Sequence variants of a minibinder against an XRE family regulator

The target is an XRE family transcriptional regulator from Bacillota.

Target sequence: MVNVNKLKAKMVELGVNVDELSGRIGMDRATFYRRLSANGQTFLIKEADAISKELGMTREEVNEIFFSQFVA

Starting binder sequence: SDRYLEQMLDEIVDWVKTRGGNPDDAAAYEKAFRPLVEEGIFSEEFVKELIEEGKKFSSPEGKKAAYLEMIKKYMENQ

Predicted complex (target, then binder):
Amino acid sequence: MVNVNKLKAKMVELGVNVDELSGRIGMDRATFYRRLSANGQTFLIKEADAISKELGMTREEVNEIFFSQFVA
Amino acid sequence: SDRYLEQMLDEIVDWVKTRGGNPDDAAAYEKAFRPLVEEGIFSEEFVKELIEEGKKFSSPEGKKAAYLEMIKKYMENQ
Repeated sequence: MVNVNKLKAKMVELGVNVDELSGRIGMDRATFYRRLSANGQTFLIKEADAISKELGMTREEVNEIFFSQFVA
Repeated sequence: SDRYLEQMLDEIVDWVKTRGGNPDDAAAYEKAFRPLVEEGIFSEEFVKELIEEGKKFSSPEGKKAAYLEMIKKYMENQ
């Protein structure tokens, strides 16, 4: 399960907006916005992988953002 | 790419070890995969295949390696 608020906070920290990030990872911009606005839906595995790499996420950040259902 | 999937599977194995019962039992992993089915990331049929393949391996490490390969193929065929 994706923690959208933590993902957005990471993007703000790095100064990266949706238009830039979606372009860098080859993801459709409208699809990216839809993922963010759909609180009950997750990014596809390939999308989450690409985001984690592009934003230089640590192992801890990946767990907190993309694997939040397993973090107690 | 493999690192993300390996990390996902590490979290699944750790969840089974702490909350899911017996990590040597393939059936214990069904609950760990359930959120991925509910979110539409995996099909019910694919999770059944994962569980059946996991029965071939006695350890969590062996199951993890098998799941990794199966998930890689699943993603490439989407």

All structures and binding outcomes described here come from computation, and none has been measured.

The first mutant is L5→I/R19→M, both in helix 1 of the binder. L5 rests against target I45, while R19 only grazes target A72. The pair is likely a large setback for predicted binding. The mutant cannot be placed on the target with confidence, so there are no new contacts to read. Isoleucine branches close to the backbone and suits a helix less well than leucine, and methionine removes a charge, but either mutation could be responsible. The starting design remains the incumbent, the best design so far.

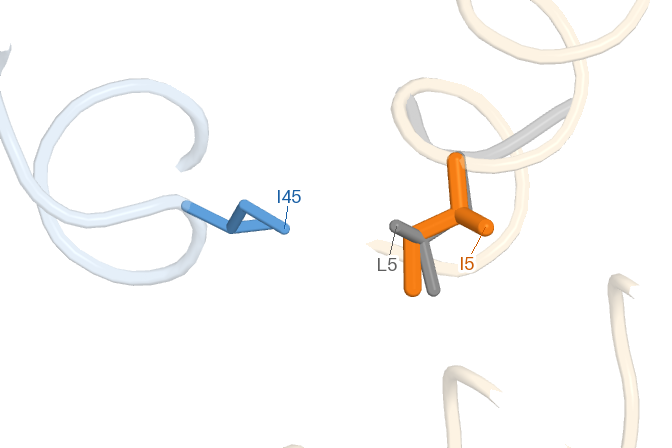
L5→I near target I45, with the mutant laid onto the earlier design's pose, the old side chain in gray, the new one in orange and the target in blue. Throughout, dashed lines are the polar contacts of just the one model drawn; the text goes by what most predictions agree on, which may be fewer bonds.

Next is E39→D in binder helix 2, where the glutamate lies against target M1. The mutation is worth a look, because it improves predicted binding. The aspartate contacts target Q41 instead. It carries the same charge on a side chain one carbon shorter, so the shorter reach may simply fit this loop region of the target better. E39→D is carried forward.

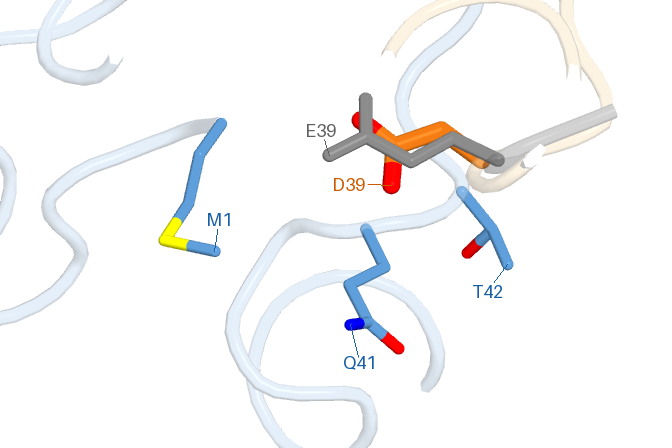
E39→D with target M1, Q41 and T42.

R19→M/P35→T changes the binder arginine that skims target A72 and a helix 2 proline that sits against target Q69. This mutant is classified, by prediction, as strongly affinity-reducing. No reliable bound arrangement emerges. Replacing proline could alter both the local backbone and the fit against Q69. R19→M has now appeared in two poor mutants, but never alone, so the blame cannot be assigned. Both mutations are dropped.

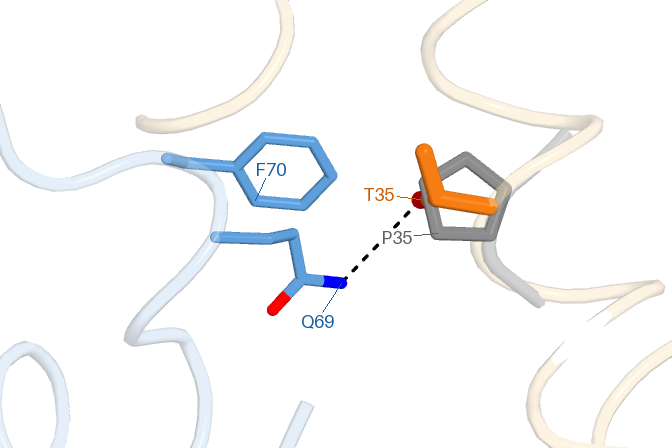
P35→T with target Q69 and F70.

E11→A shortens a helix 1 side chain that hydrogen-bonds to target N63 and leans on both N63 and F70. The mutant's modelled affinity is higher than the incumbent's. A11 keeps only the F70 contact, while elsewhere binder S1 gains hydrogen bonds to target D49 and binder R19 settles against target A72. Alanine favors helices and is plausibly a better neighbor for a phenyl ring than a charged group is, which may outweigh the lost hydrogen bond. E11→A joins E39→D in the incumbent.

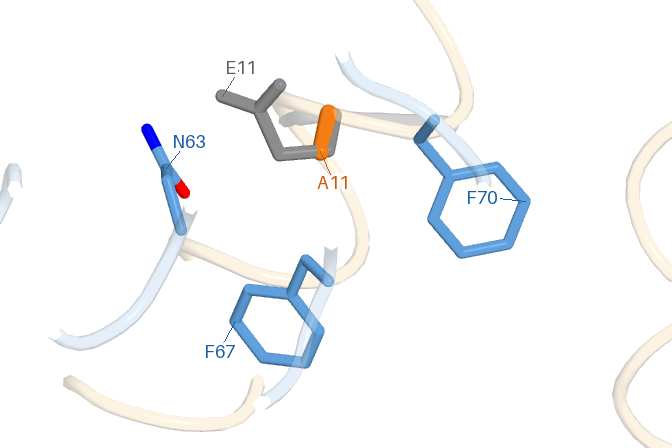
E11→A with target N63, F67 and F70.

In binder helix 4, I71→F replaces a residue that only brushes target I45. Given this mutation, the binder is expected to fall short of the incumbent. F71 makes no consistent contact with the target. Binder L36 picks up target F70, and binder S1 loses a hydrogen bond to target D49. The larger ring may disturb the binder's own packing while adding nothing at the interface. The incumbent keeps I71.

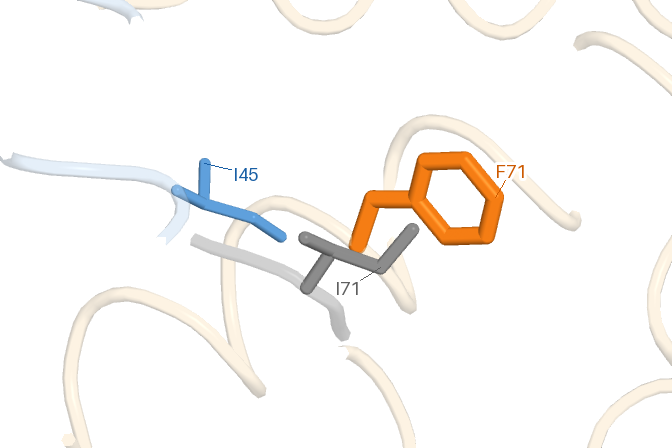
I71→F with target I45.

Q7→D/M8→Y alters neighbors in helix 1. Binder Q7 hydrogen-bonds to the backbone of target R59 and to N63, and lies against R59, V62 and F67. Binder M8 touches target I45 and F67. The mutations are predicted to leave the binder far less able to bind, and the model gives no trustworthy complex. Aspartate is shorter than glutamine and lacks its hydrogen-bond donor, while a rigid tyrosine may not fit where flexible methionine does. Either could explain the result, and neither is kept.

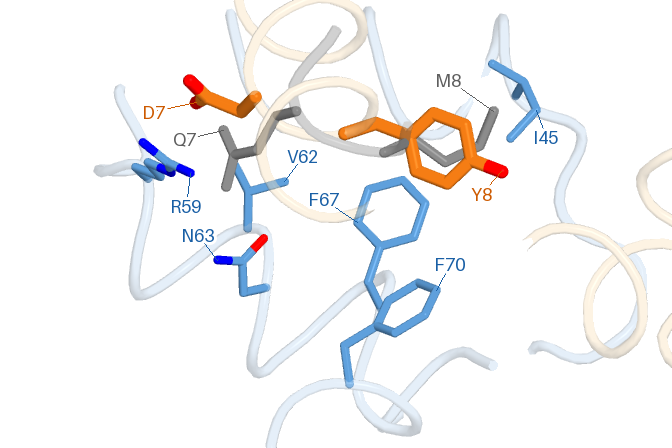
Q7→D/M8→Y with target I45, R59, V62, N63, F67 and F70.

Y4→F/Q7→R changes the same glutamine along with binder Y4, which sits one helical turn away among target I45, A48, D49, V62, F66 and F67. In the computed comparison, this is likely a major setback. The binding geometry becomes uncertain. Phenylalanine keeps the ring and loses only the hydroxyl, whereas arginine brings extra length and a positive charge next to target R59. Chemistry makes the arginine the more natural suspect, but the pair does not isolate it. The incumbent stands.

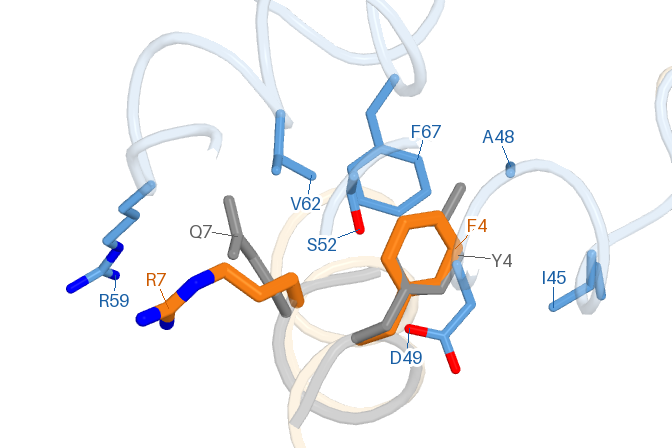
Y4→F/Q7→R with target I45, A48, D49, R59, V62 and F67.

Y4→E changes the tyrosine alone, in its largely nonpolar site on the target's helices. This mutant merits attention because it severely impairs predicted binding. It yields no dependable pose. The likely reason is that glutamate gives up the ring's broad contact surface and puts a negative charge among hydrophobic side chains, close to the acidic target D49. Y4 stays.

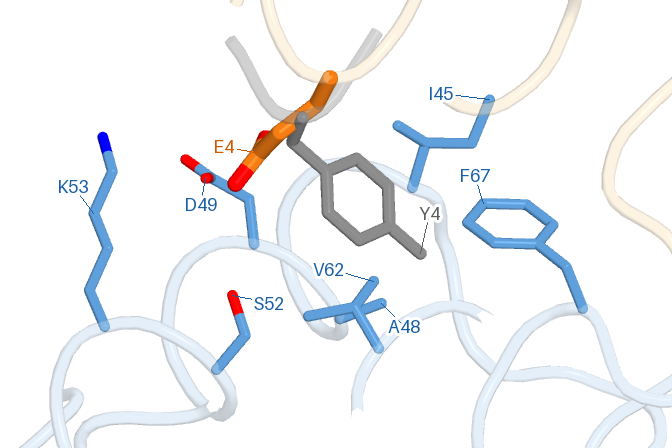
Y4→E with target residues including I45, A48, D49, V62 and F67.

Q7→E is a single mutation of the binder glutamine that hydrogen-bonds to target N63 and the R59 backbone. Its predicted classification is strongly affinity-reducing. The model cannot settle on a complex, but the comparison is instructive because the two side chains have almost the same shape. Glutamine's amide can donate hydrogen bonds, for example to a backbone carbonyl, while a carboxylate can only accept them and is costly to bury. The site appears to need the neutral amide, even with a target arginine nearby. Q7 is retained.

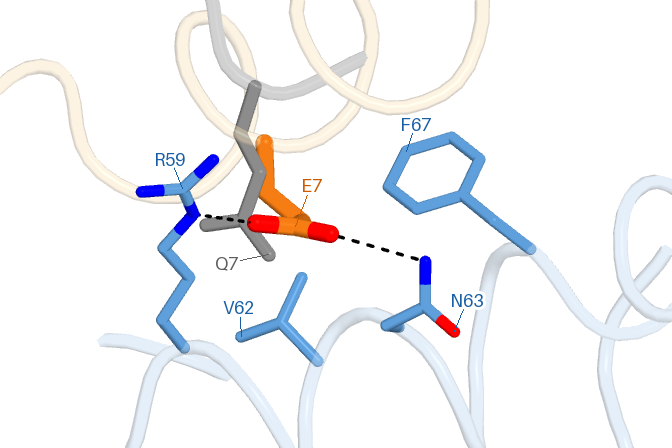
Q7→E with target R59, V62, N63 and F67.

Y4→D returns to the binder tyrosine that touches target I45, A48, D49, V62, F66 and F67. Compared with the incumbent's, the mutant's computed affinity is far lower. Its contacts cannot be assigned reliably. Aspartate presumably shares glutamate's charge problem and fills even less of the space left by the ring. The mutation is discarded.

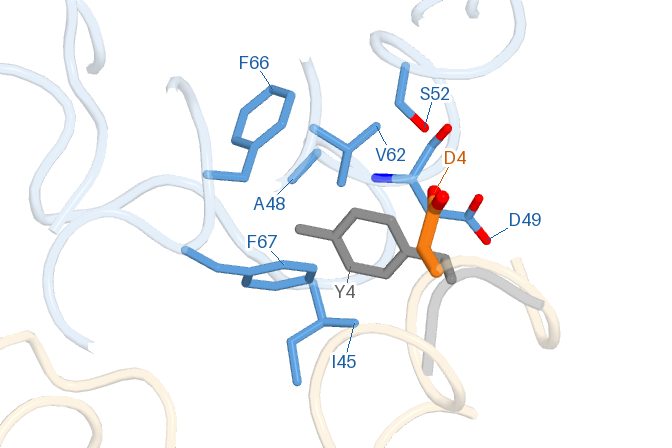
Y4→D laid onto the earlier design's pose, with target I45, A48, D49, V62, F66 and F67.

A32→L enlarges a helix 2 residue that makes only glancing contact with target F70. With this mutation, the binder is expected to fall far short of the incumbent, and no convincing bound structure is found. A light contact does not necessarily mean there is room to grow: leucine may crowd F70 or the binder residues around it. A32 remains.

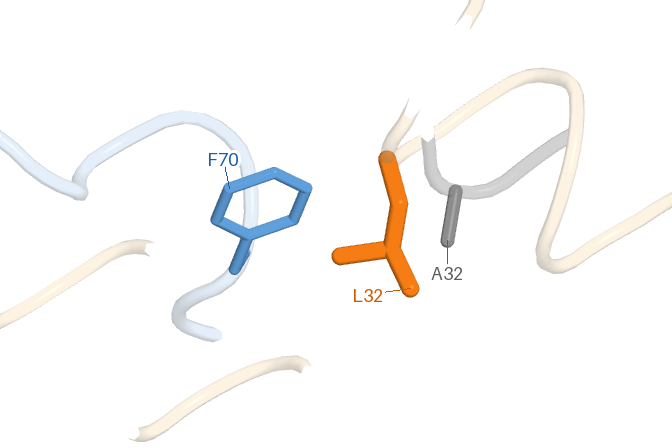
A32→L laid onto the earlier design's pose, with target F70.

S1→R/D10→E changes the binder's first residue, which hydrogen-bonds to target D49, and a helix 1 aspartate that forms a salt bridge with target R59. The pair is predicted to leave the binder much less able to bind. R1 only skims target D49 and K53, without serine's hydrogen bonds, while E10 preserves the salt bridge. A bulky arginine may fit poorly at the chain's tip, although the longer glutamate could carry a cost that the contacts do not show. Neither mutation goes forward.

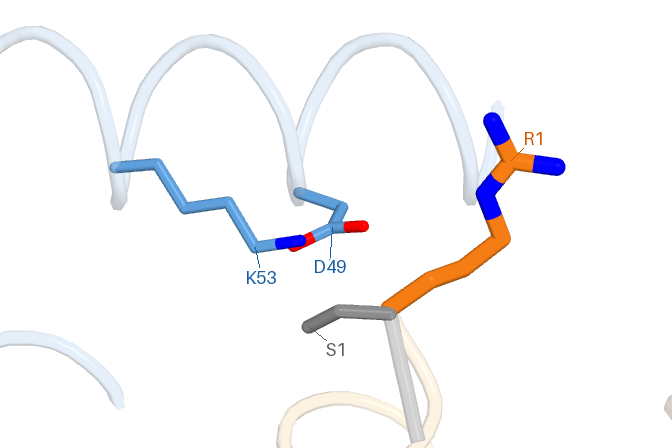
S1→R with target D49 and K53.

Y4→R/M8→K replaces two helix 1 residues that both rest on target I45 and F67, with Y4 also reaching A48, D49, V62 and F66. This is likely a severe setback for modelled binding. The mutant has no well-defined position on the target. Two positive charges probably suit this hydrophobic surface poorly, and any attraction to target D49 seems insufficient to compensate. Their separate effects are unknown, and the incumbent is unchanged.

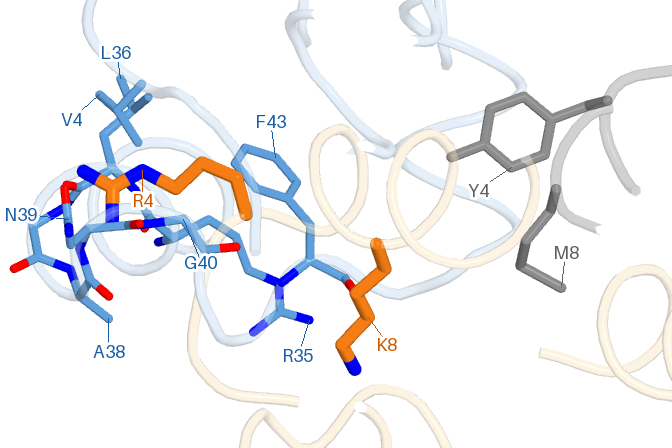
Y4→R/M8→K laid onto the earlier design's pose, with target residues including V4, R35, L36 and F43.

I41→A/F42→L trims adjacent residues in a binder loop, both of which contact target I45. The pair deserves a look, because it greatly improves predicted binding. A41 and L42 both still touch I45. Binder L36 gains contact with target F70 and binder D39 with target M1, while binder S1 trades its hydrogen bonds to target D49 for a backbone hydrogen bond to K53. Smaller nonpolar side chains may let the loop sit more comfortably over I45 and bring helix 2 closer, though neither mutation can be credited alone. Both enter the incumbent.

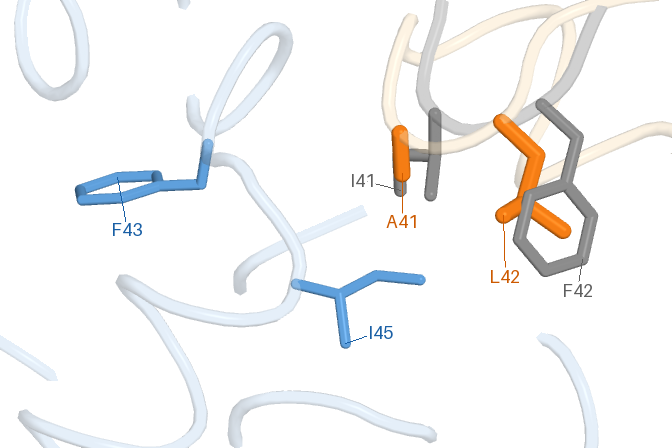
I41→A/F42→L with target F43 and I45.

Y4→D is now made in this new incumbent, where the tyrosine contacts target A48, D49, V62, F66 and F67. The mutant's predicted affinity is again far lower, with no credible pose. The gains from the loop evidently do not make up for placing a small acid in the ring's nonpolar site. The tyrosine is kept.

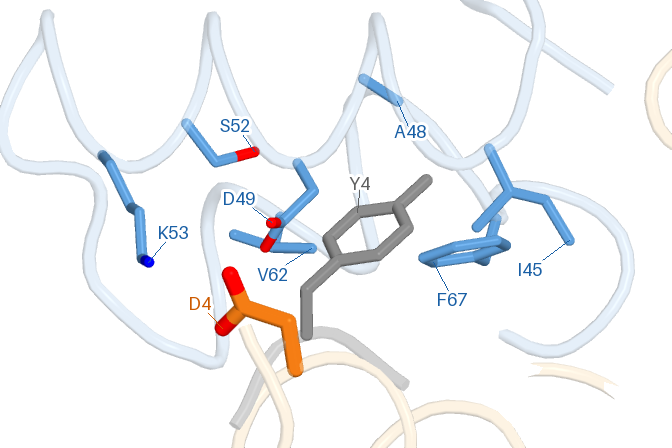
Y4→D with target residues including A48, D49, K53, V62 and F67.

Q78→Y changes the binder's C-terminal residue, which lies against target L44 and K46 and makes a backbone hydrogen bond to K46. Given this mutation, the binder is expected to bind less well than the incumbent. Y78 retains only the L44 contact, and binder S1 loses its backbone hydrogen bond to target K53. The ring may shift the chain end away from K46, which would show how a side-chain change can cost a backbone interaction. Q78 stays.

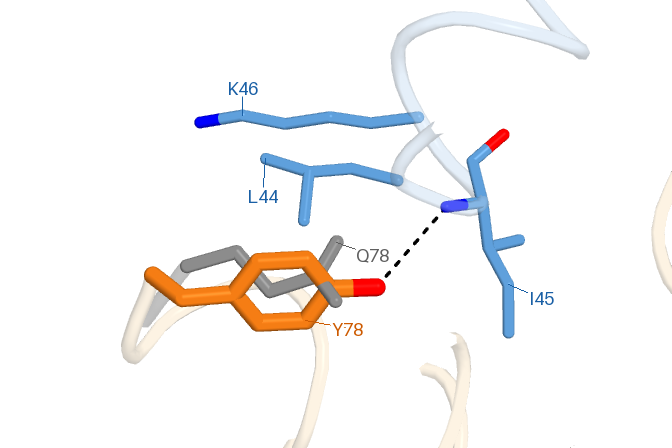
Q78→Y with target L44, I45 and K46.

The best design overall carries E11→A/E39→D/I41→A/F42→L. It is predicted to bind far better than the starting design, and its interface is modelled with confidence.

Final binder sequence: SDRYLEQMLDAIVDWVKTRGGNPDDAAAYEKAFRPLVEDGALSEEFVKELIEEGKKFSSPEGKKAAYLEMIKKYMENQ

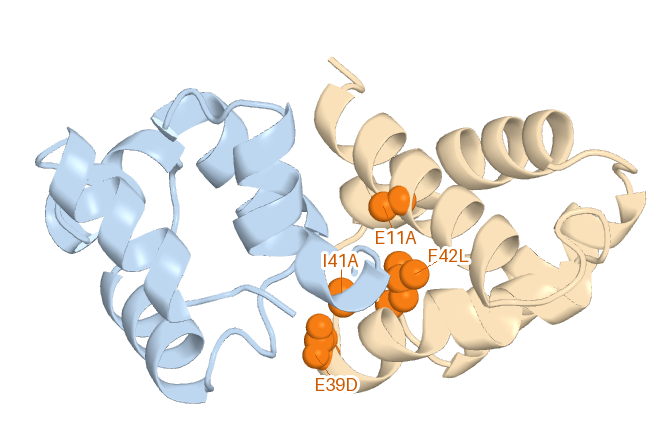
The whole final complex, with the target in pale blue, the binder in pale orange and the side chains that differ from the start as orange spheres.

Against this target, the predictions favor a binder anchored by helix 1. Position 4 is best served by tyrosine against the patch formed by target A48, V62, F66 and F67, and position 7 by glutamine, whose neutral amide engages target N63 and the R59 backbone. Around these, the best design keeps binder M8 on target I45 and F67, and binder D10 paired with target R59. It surrounds target F70 with the nonpolar binder residues A11, I12, W15 and L36.

Elsewhere the predictions favor modest size in the binder: alanine over glutamate at 11, aspartate over glutamate at 39, and alanine with leucine at 41 and 42 over target I45. They disfavor acids at 4 or 7 and added bulk at 32, 71 or 78. Positive charges at 1, 4, 7 and 8, and methionine at 19, also warrant caution, although that evidence comes only from paired mutations.